The binder covers a mostly helical face of a DUF6415 family natural product biosynthesis protein from Streptomyces, where small nonpolar side chains lie beside a patch of charged ones. The binder is an 87-residue miniprotein. All structures here are computed, and each effect on binding is a judgment from a prediction of the interface, not a measurement.

Target sequence: MANATAPETKGADRTVQVDVKSIRATTDLLLSPDPGFPGIGEEDNWETLYLLLRGLIMTLIPQVEIRMMGLPESDVPRACASACIGEAQMRLRIGLGDQQGVRIAVAQRLARSVKALLDHYENLASESHT

Starting binder: MSENLKEFLSLVEEGAKVFRDGKYTQKELDEYEEKAHKRLIELLEKIKEELGISEKRLKAIKMFIENSDADFLGDKAEFYNIVVKNQ

Here is the predicted structure of the unmutated complex.
């Protein structure tokens, strides 16, 4: 029977609710004018951050999709959120790379998607759905 | 089609071409993207007044523009549908 899909969503819900302030603080830092922040630039920190950002994107996509499903296919906020998901999925294919400049750019692109997914998630919670 | 909407759609198409040409440095592309996003949002505000677009719809389009790479925005027909046809 088709009951195998239920377990995947529980961890995502807890992560999003508990970590929203922390997630936004992280994306704000990465998208600021000083992304070469010393704590971020350490050898192991970039791979950890890359994996964290990828995990956040993978967690947020189904959360946004759930809210989209409650809206008509013609709804403009739904269409914009759907396009954001498509872009985020393309960005998940980006490798971290070896050079620090490349690593910073990759992290920034992933952070843009995390921020955008959170923004769409919150906007889709609005009561006016037409 | 209004002049503001025509300019909006033209900028979407132009931006995508600039990013695909490969003629420009990354600094030049970043500067162009920043200017294009700003102008697109200015035009969107005028189009909102002309077409009566809701605040929730306007906010969603702004968030999409601000966080997207310019070459991802290059589908002029999709933007026309988002701004005009789904009113």
């Amino acid at each position: 029977m088709a009951n195998a899909t239920a377990p995947e969503t529980k961890g995502a819900d807890r992560t999003v609710q508990v970590d929203v302030k922390s997630i936004r603080a992280t994306t704000d830092l990465l998208l600021s004018p000083d992304p070469g922040f010393p704590g971020i630039g350490e050898e192991d920190n970039w791979e950890t951050l890359y994996l964290l950002l990828r995990g956040l994107i993978m967690t947020l996509i189904p959360q946004v999709e759930i809210r989209m499903m409650g809206l008509p296919e013609s709804d403009v906020p739904r269409a914009c959120a759907s396009a954001c998901i498509g872009e985020a999925q393309m960005r998940l294919r980006i490798g971290l790379g070896d050079q620090q400049g490349v690593r910073i750019a990759v992290a920034q692109r992933l952070a843009r998607s995390v921020k955008a997914l959170l923004d769409h998630y919150e906007n889709l919670a609005s009561e006016s759905h037409t | 089609m209004s002049e503001n909407l025509k300019e909006f759609l033209s900028l979407v198409e132009e931006g995508a071409k600039v990013f695909r040409d490969g003629k420009y440095t990354q600094k030049e592309l970043d500067e162009y993207e920043e200017k294009a996003h700003k102008r697109l949002i200015e035009l969107l505000e005028k189009i909102k007044e002309e077409l009566g677009i809701s605040e929730k719809r306007l906010k969603a389009i702004k968030m999409f523009i601000e966080n997207s790479d310019a070459d991802f925005l290059g589908d002029k027909a999709e933007f026309y549908n988002i701004v005009v046809k789904n009113q």

At the start, the binder's third helix runs across target V76, P77, C80, A83 and the stretch from A116 to N123, and the loop after it reaches the target's arginines. Every change is made in the binder, on the running best, and is compared with that design.

Trial 1 changes F to L at position 64, in helix 3, and K to R at position 85, in helix 5. F64 rests on target C80 and A83, while K85 has no lasting contact. Predicted affinity increases greatly, and this becomes the running best. L64 keeps both partners and adds target C84, while R85 stays off the target. Leucine may fit these small residues better than a rigid ring, though the paired changes cannot be credited separately.

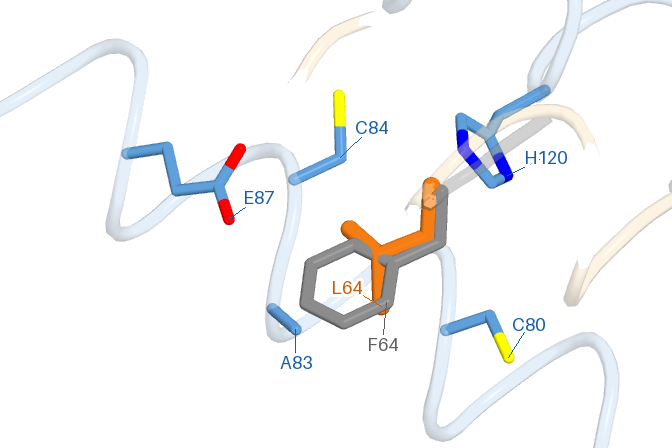
F to L at position 64 near target C80, A83 and C84, with the old side chain gray, the new one orange and target residues blue. Throughout, dashed lines are the polar contacts of just the one model drawn; the discussion ignores those that don't recur across predictions.

Trial 2 changes E to K at position 33, in helix 2, and A to K at position 60, in helix 3. E33 forms a salt bridge with target R112, and A60 sits against target P77 and C80. The design ranks far lower, with no reliable placement on the target. Charge repulsion at 33, crowding at 60 or both could be responsible.

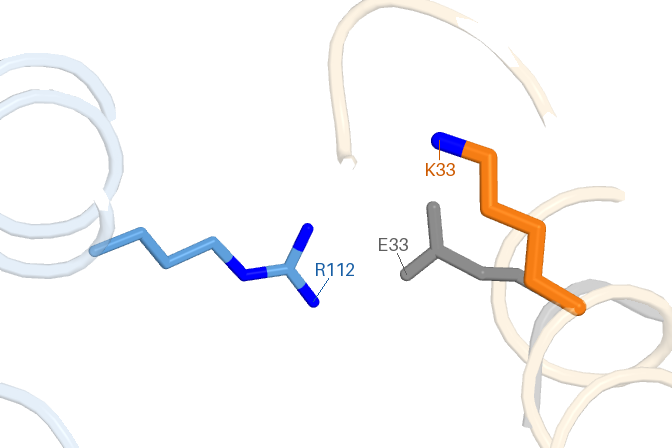
E to K at position 33 near target R112, overlaid on the earlier design's pose.

Trial 3 changes N to K at position 67, at the end of helix 3. N67 touches target A116 and makes a backbone hydrogen bond to target R91. The predicted effect is strongly negative, and no trustworthy pose emerges. A long, positive side chain probably suits this already basic neighborhood poorly.

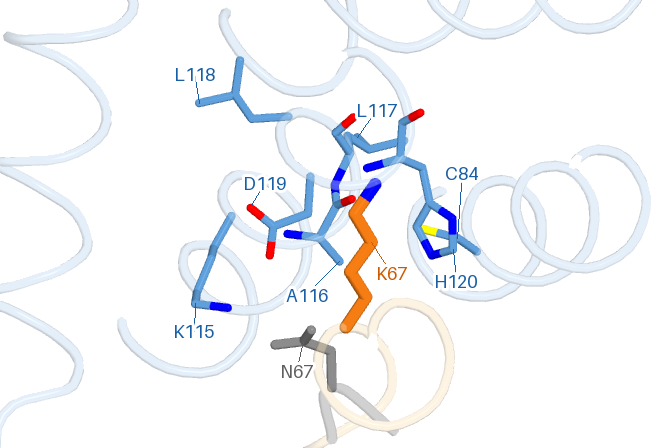
N to K at position 67 near target K115, A116 and D119, overlaid on the earlier design's pose.

Trial 4 changes L to R at position 64, where leucine contacts target C80, A83 and C84. Predicted affinity decreases sharply. The binding arrangement becomes uncertain, leaving no contacts to interpret. Placing a charge on this nonpolar patch may be costly, at least in this version of the binder.

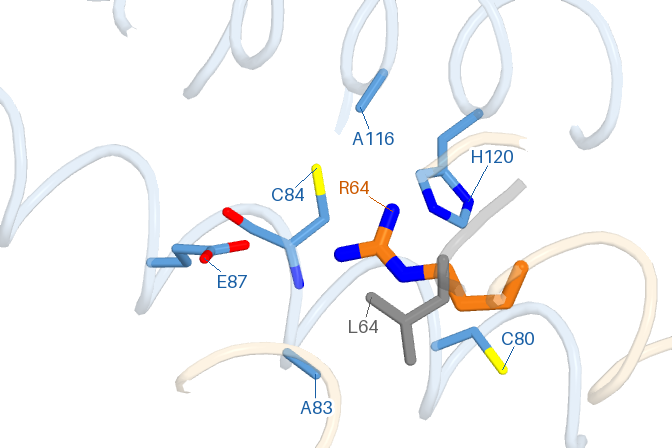
L to R at position 64 near target C80, A83 and C84.

Trial 5 changes F to I at position 72, in helix 4, where the ring lies on target E87 and M90. The design ranks about level, so the running best stands. I72 only grazes target E87, while binder K56 and K59 gain contact with target N123. The ring appears dispensable.

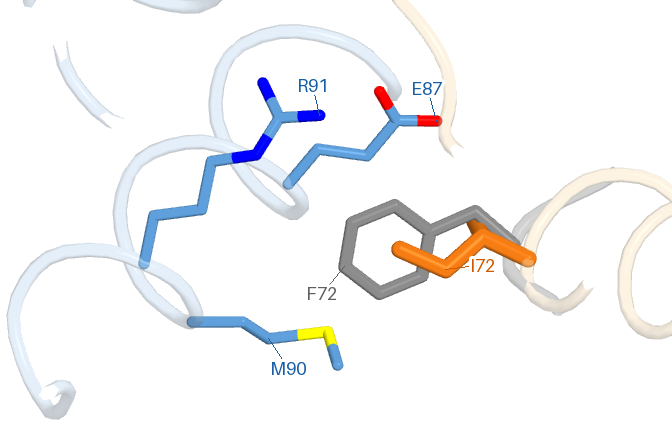
F to I at position 72 near target E87, M90 and R91.

Trial 6 changes K to R at position 59, in helix 3, and K to V at position 76, in helix 5. These lysines only brush target N123 and A83, respectively. The variant is predicted to bind much more weakly. R59 hydrogen bonds to target N123 and S126, binder V76 makes no lasting contact, and binder L64 loses target C84. New hydrogen bonds evidently do not guarantee a gain, and neither change can be singled out.

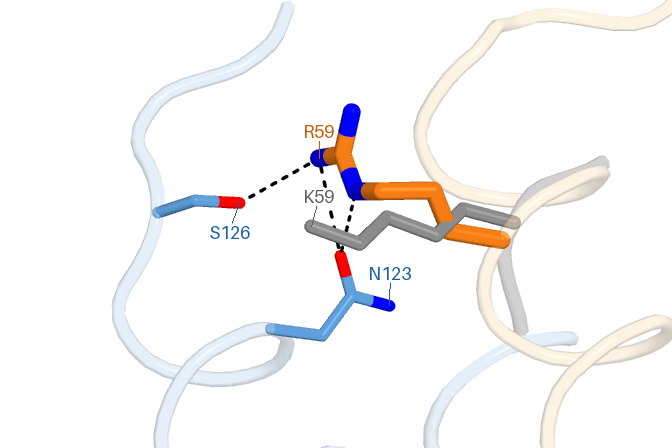
K to R at position 59 near target N123 and S126.

Trial 7 changes D to Q at position 69, in the loop after helix 3. D69 forms salt bridges with target R91, R109 and R112. Predicted affinity falls steeply. Q69 merely rests against target R112, and binder L64 and F79 lose nonpolar contacts. The likely cause is that a neutral amide cannot balance the clustered positive charge.

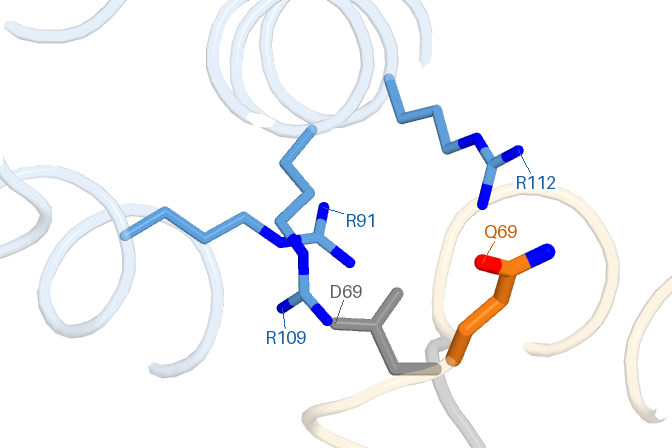
D to Q at position 69 near target R91, R109 and R112.

Trial 8 changes K to N at position 56, in helix 3, and F to L at position 79, in helix 5. K56 hydrogen bonds to the backbone of target S126 and touches target E127, while F79 lies on target A79 and C80. The predicted effect is neutral, and neither change is kept. N56 hydrogen bonds to target E127, and L79 leaves the interface. Binder I61, E78 and I82 pick up contacts with target C80, A83 and A79, respectively, which may offset the losses.

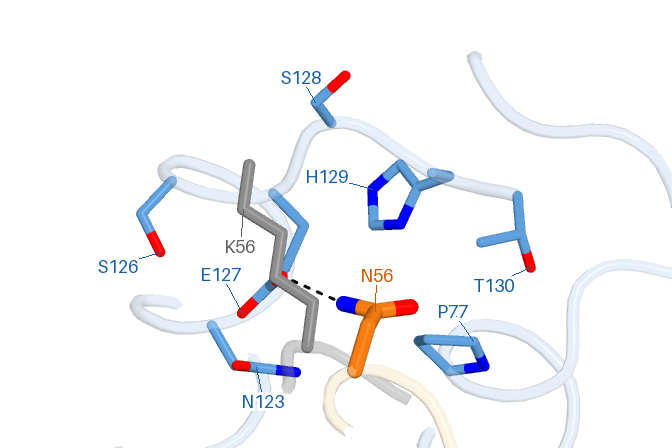
K to N at position 56 near target N123, S126 and E127.

Trial 9 changes D to S at position 69, again replacing the partner of target R91, R109 and R112. The design ranks lower. S69 hydrogen bonds to target R91 and R109, and through the backbone to target E87. These bonds may explain why serine costs less than glutamine, although neither supplies the negative charge.

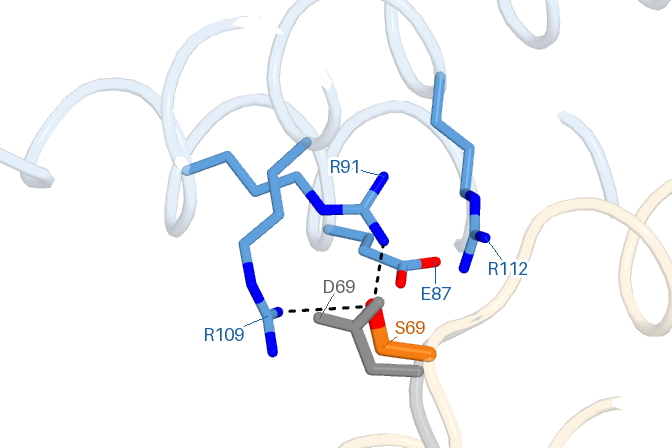
D to S at position 69 near target E87, R91, R109 and R112.

Trial 10 changes K to E at position 56, where lysine meets target S126 and E127. The predicted effect is large and negative. E56 finds no stable partner, the binder shifts, and its contacts with target C84 and A79 are lost. Since asparagine is tolerated in trial 8, repulsion from acidic residues such as target E127 is a likelier cause than the absence of lysine.

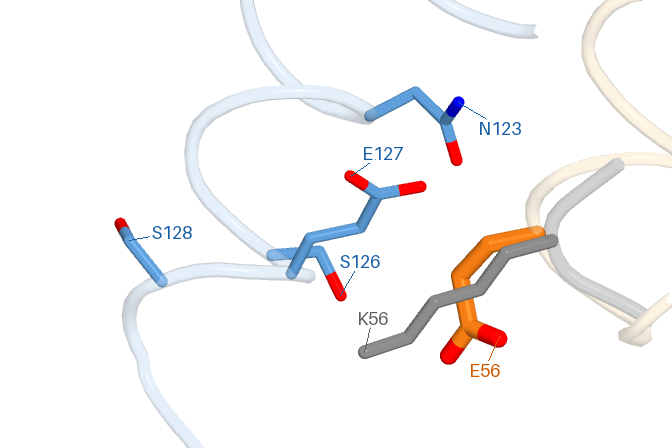
K to E at position 56 near target N123, S126 and E127.

Trial 11 changes K to R at position 76, where the binder's lysine just reaches target A83. The variant is predicted to bind more weakly. R76 has no lasting contact, binder L64 loses target A83 and C84, and binder S68 trades a hydrogen bond with target E87 for one with R112. The lost packing may matter, but the contacts do not show why so mild a change disturbs it.

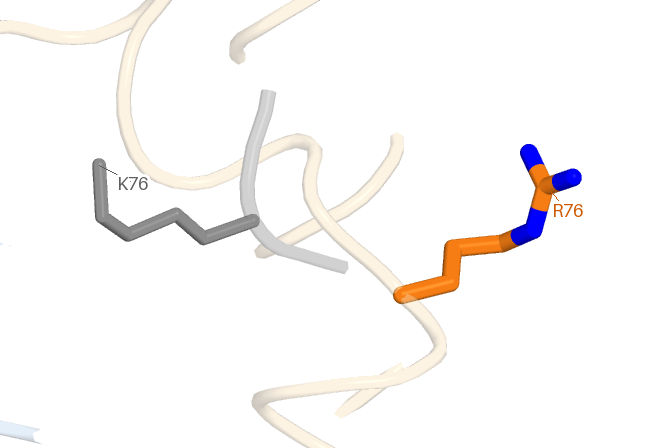
K to R at position 76, with the old binder overlaid on the new pose and no target residue close enough to draw.

Trial 12 changes K to E at position 56 and D to M at position 69. K56 contacts target S126 and E127, and D69 pairs with the target's arginine cluster. The design ranks far lower and cannot be placed with confidence. This agrees with the earlier single changes at both positions, though methionine's own share is unknown.

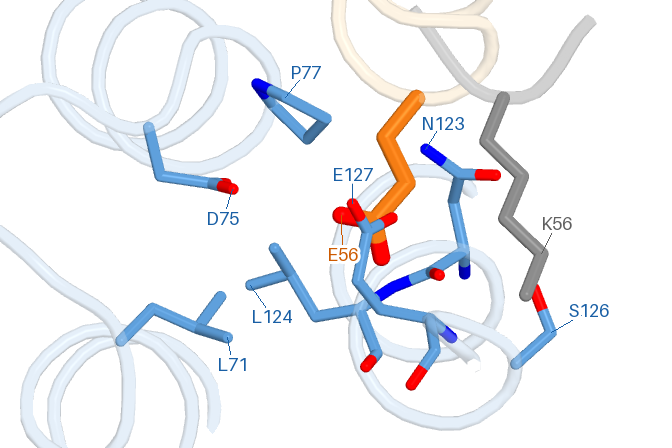
K to E at position 56 near target D75, S126 and E127, overlaid on the earlier design's pose.

Trial 13 changes R to N at position 57, in helix 3, where arginine lies over target V76 and P77. Predicted affinity increases, making this the running best. N57 keeps the contact with target V76. Binder K56 gains a salt bridge with target D75, binder N67 a hydrogen bond to target K115, and binder I82 a contact with target A79, while binder F79 and V83 lose contacts. The shorter side chain may let the helix settle differently, benefiting its neighbors.

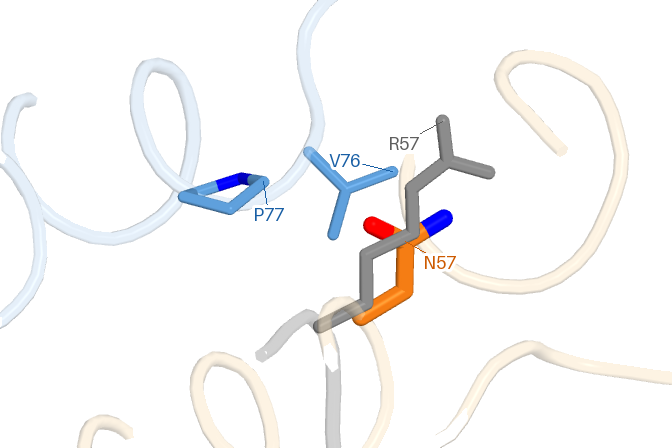
R to N at position 57 near target V76 and P77.

Trial 14 changes L to R at position 64 and I to L at position 82, in helix 5. L64 now touches target C80 and A83, and I82 touches target A79 and C80. Predicted affinity is essentially unchanged, and the running best stays. R64 keeps both of leucine's partners, presumably through its hydrocarbon stem, and L82 keeps target C80. The contrast with trial 4 suggests that arginine's cost depends on context, but whether N57 or L82 makes the difference is unresolved.

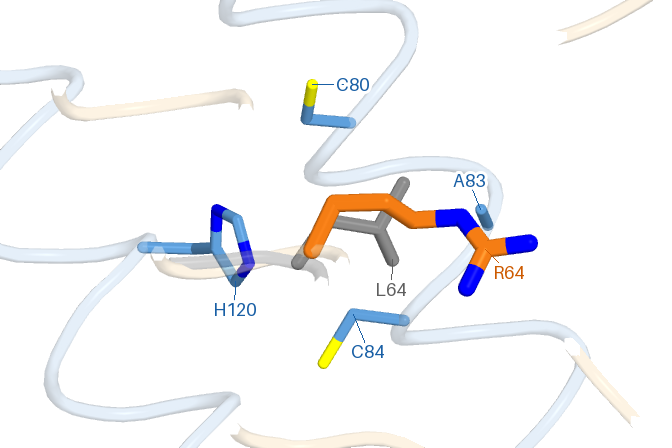
L to R at position 64 near target C80, A83 and H120.

Trial 15 changes I to F at position 82, which rests on target A79 and C80. The predicted effect is negative. F82 makes no lasting contact, binder F79 takes over those partners, and binder N86 loses target S74. The ring is probably too bulky to sit where an aliphatic side chain does.

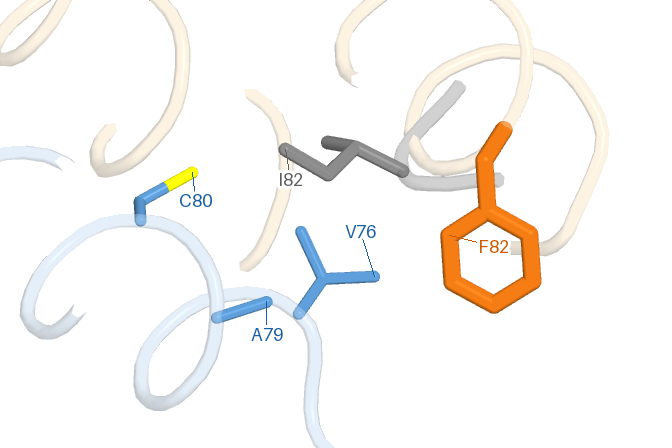
I to F at position 82 near target V76, A79 and C80.

Trial 16 changes A to L at position 60 and E to I at position 66, both in helix 3. A60 sits on target P77 and C80, while E66 has no regular partner. The variant is predicted to bind far more weakly. L60 keeps alanine's partners and I66 grazes target R112, but the salt bridges from binder E33 to target R112 and binder K56 to target D75 disappear. Leucine may wedge the helix away, or removing an acid near target R112 may hurt.

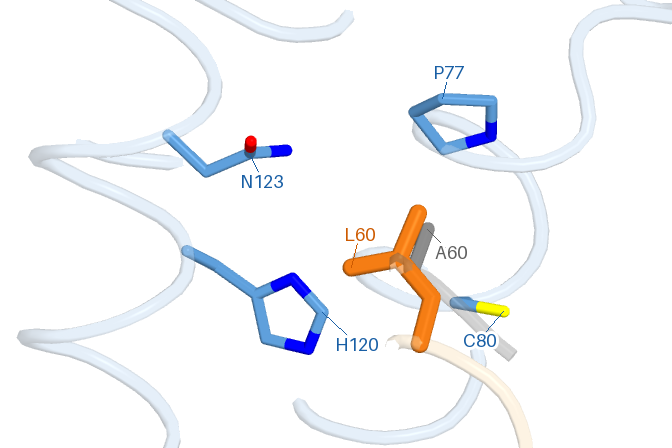
A to L at position 60 near target P77, C80 and H120.

Trial 17 changes N to Y at position 86, near the binder's C terminus, where asparagine touches target S74. The design ranks about the same, and the change is not kept. Y86 adds target A79, and binder F72 gains target M90. Extra contact at this edge seems to count for little.

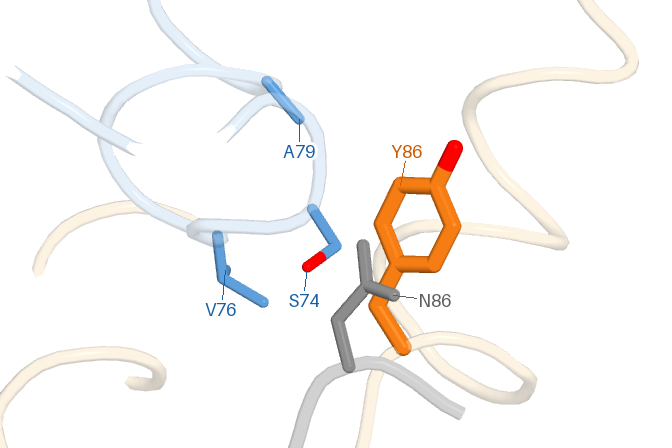
N to Y at position 86 near target S74, V76 and A79.

The best design overall comes from trial 13 and carries F to L at position 64, K to R at position 85 and R to N at position 57. It ranks far higher than the start, with a confidently predicted interface.

Final binder: MSENLKEFLSLVEEGAKVFRDGKYTQKELDEYEEKAHKRLIELLEKIKEELGISEKNLKAIKMLIENSDADFLGDKAEFYNIVVRNQ

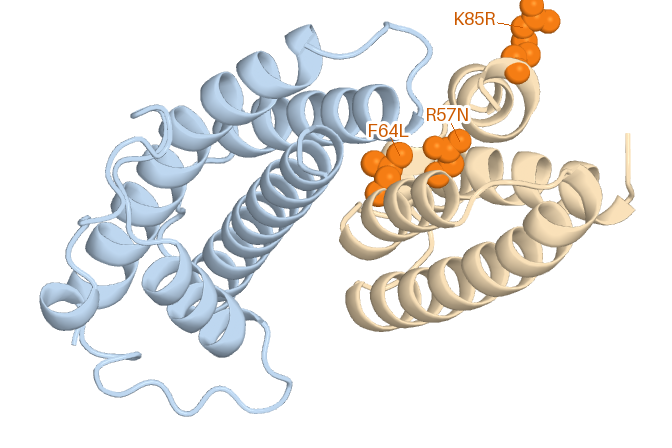
The final complex, with the target pale blue, the binder pale orange and side chains that differ from the start as orange spheres.

For this target, the predictions favor compact side chains along binder helix 3: alanine at 60 against target P77 and C80, leucine at 64 against target C80 and A83, and asparagine at 57 over target V76. Binder I61 and M63, both untested, extend the packing to target V76 and H120. The predictions also favor matched charges on either side, with aspartate at 69 facing target R91, R109 and R112, and lysine, or possibly asparagine, at 56 near target D75 and E127. Asparagine at 67 and an aliphatic residue at 82 are worth keeping, as is binder E33 opposite target R112, while positions 72 and 86 look more forgiving.

They disfavor a neutral residue at 69, glutamate at 56, lysine at 67, arginine at 76 and phenylalanine at 82. Larger residues at 60 are suspect, though seen only in paired changes, and arginine at 64 is a risk that depends on the rest of the binder.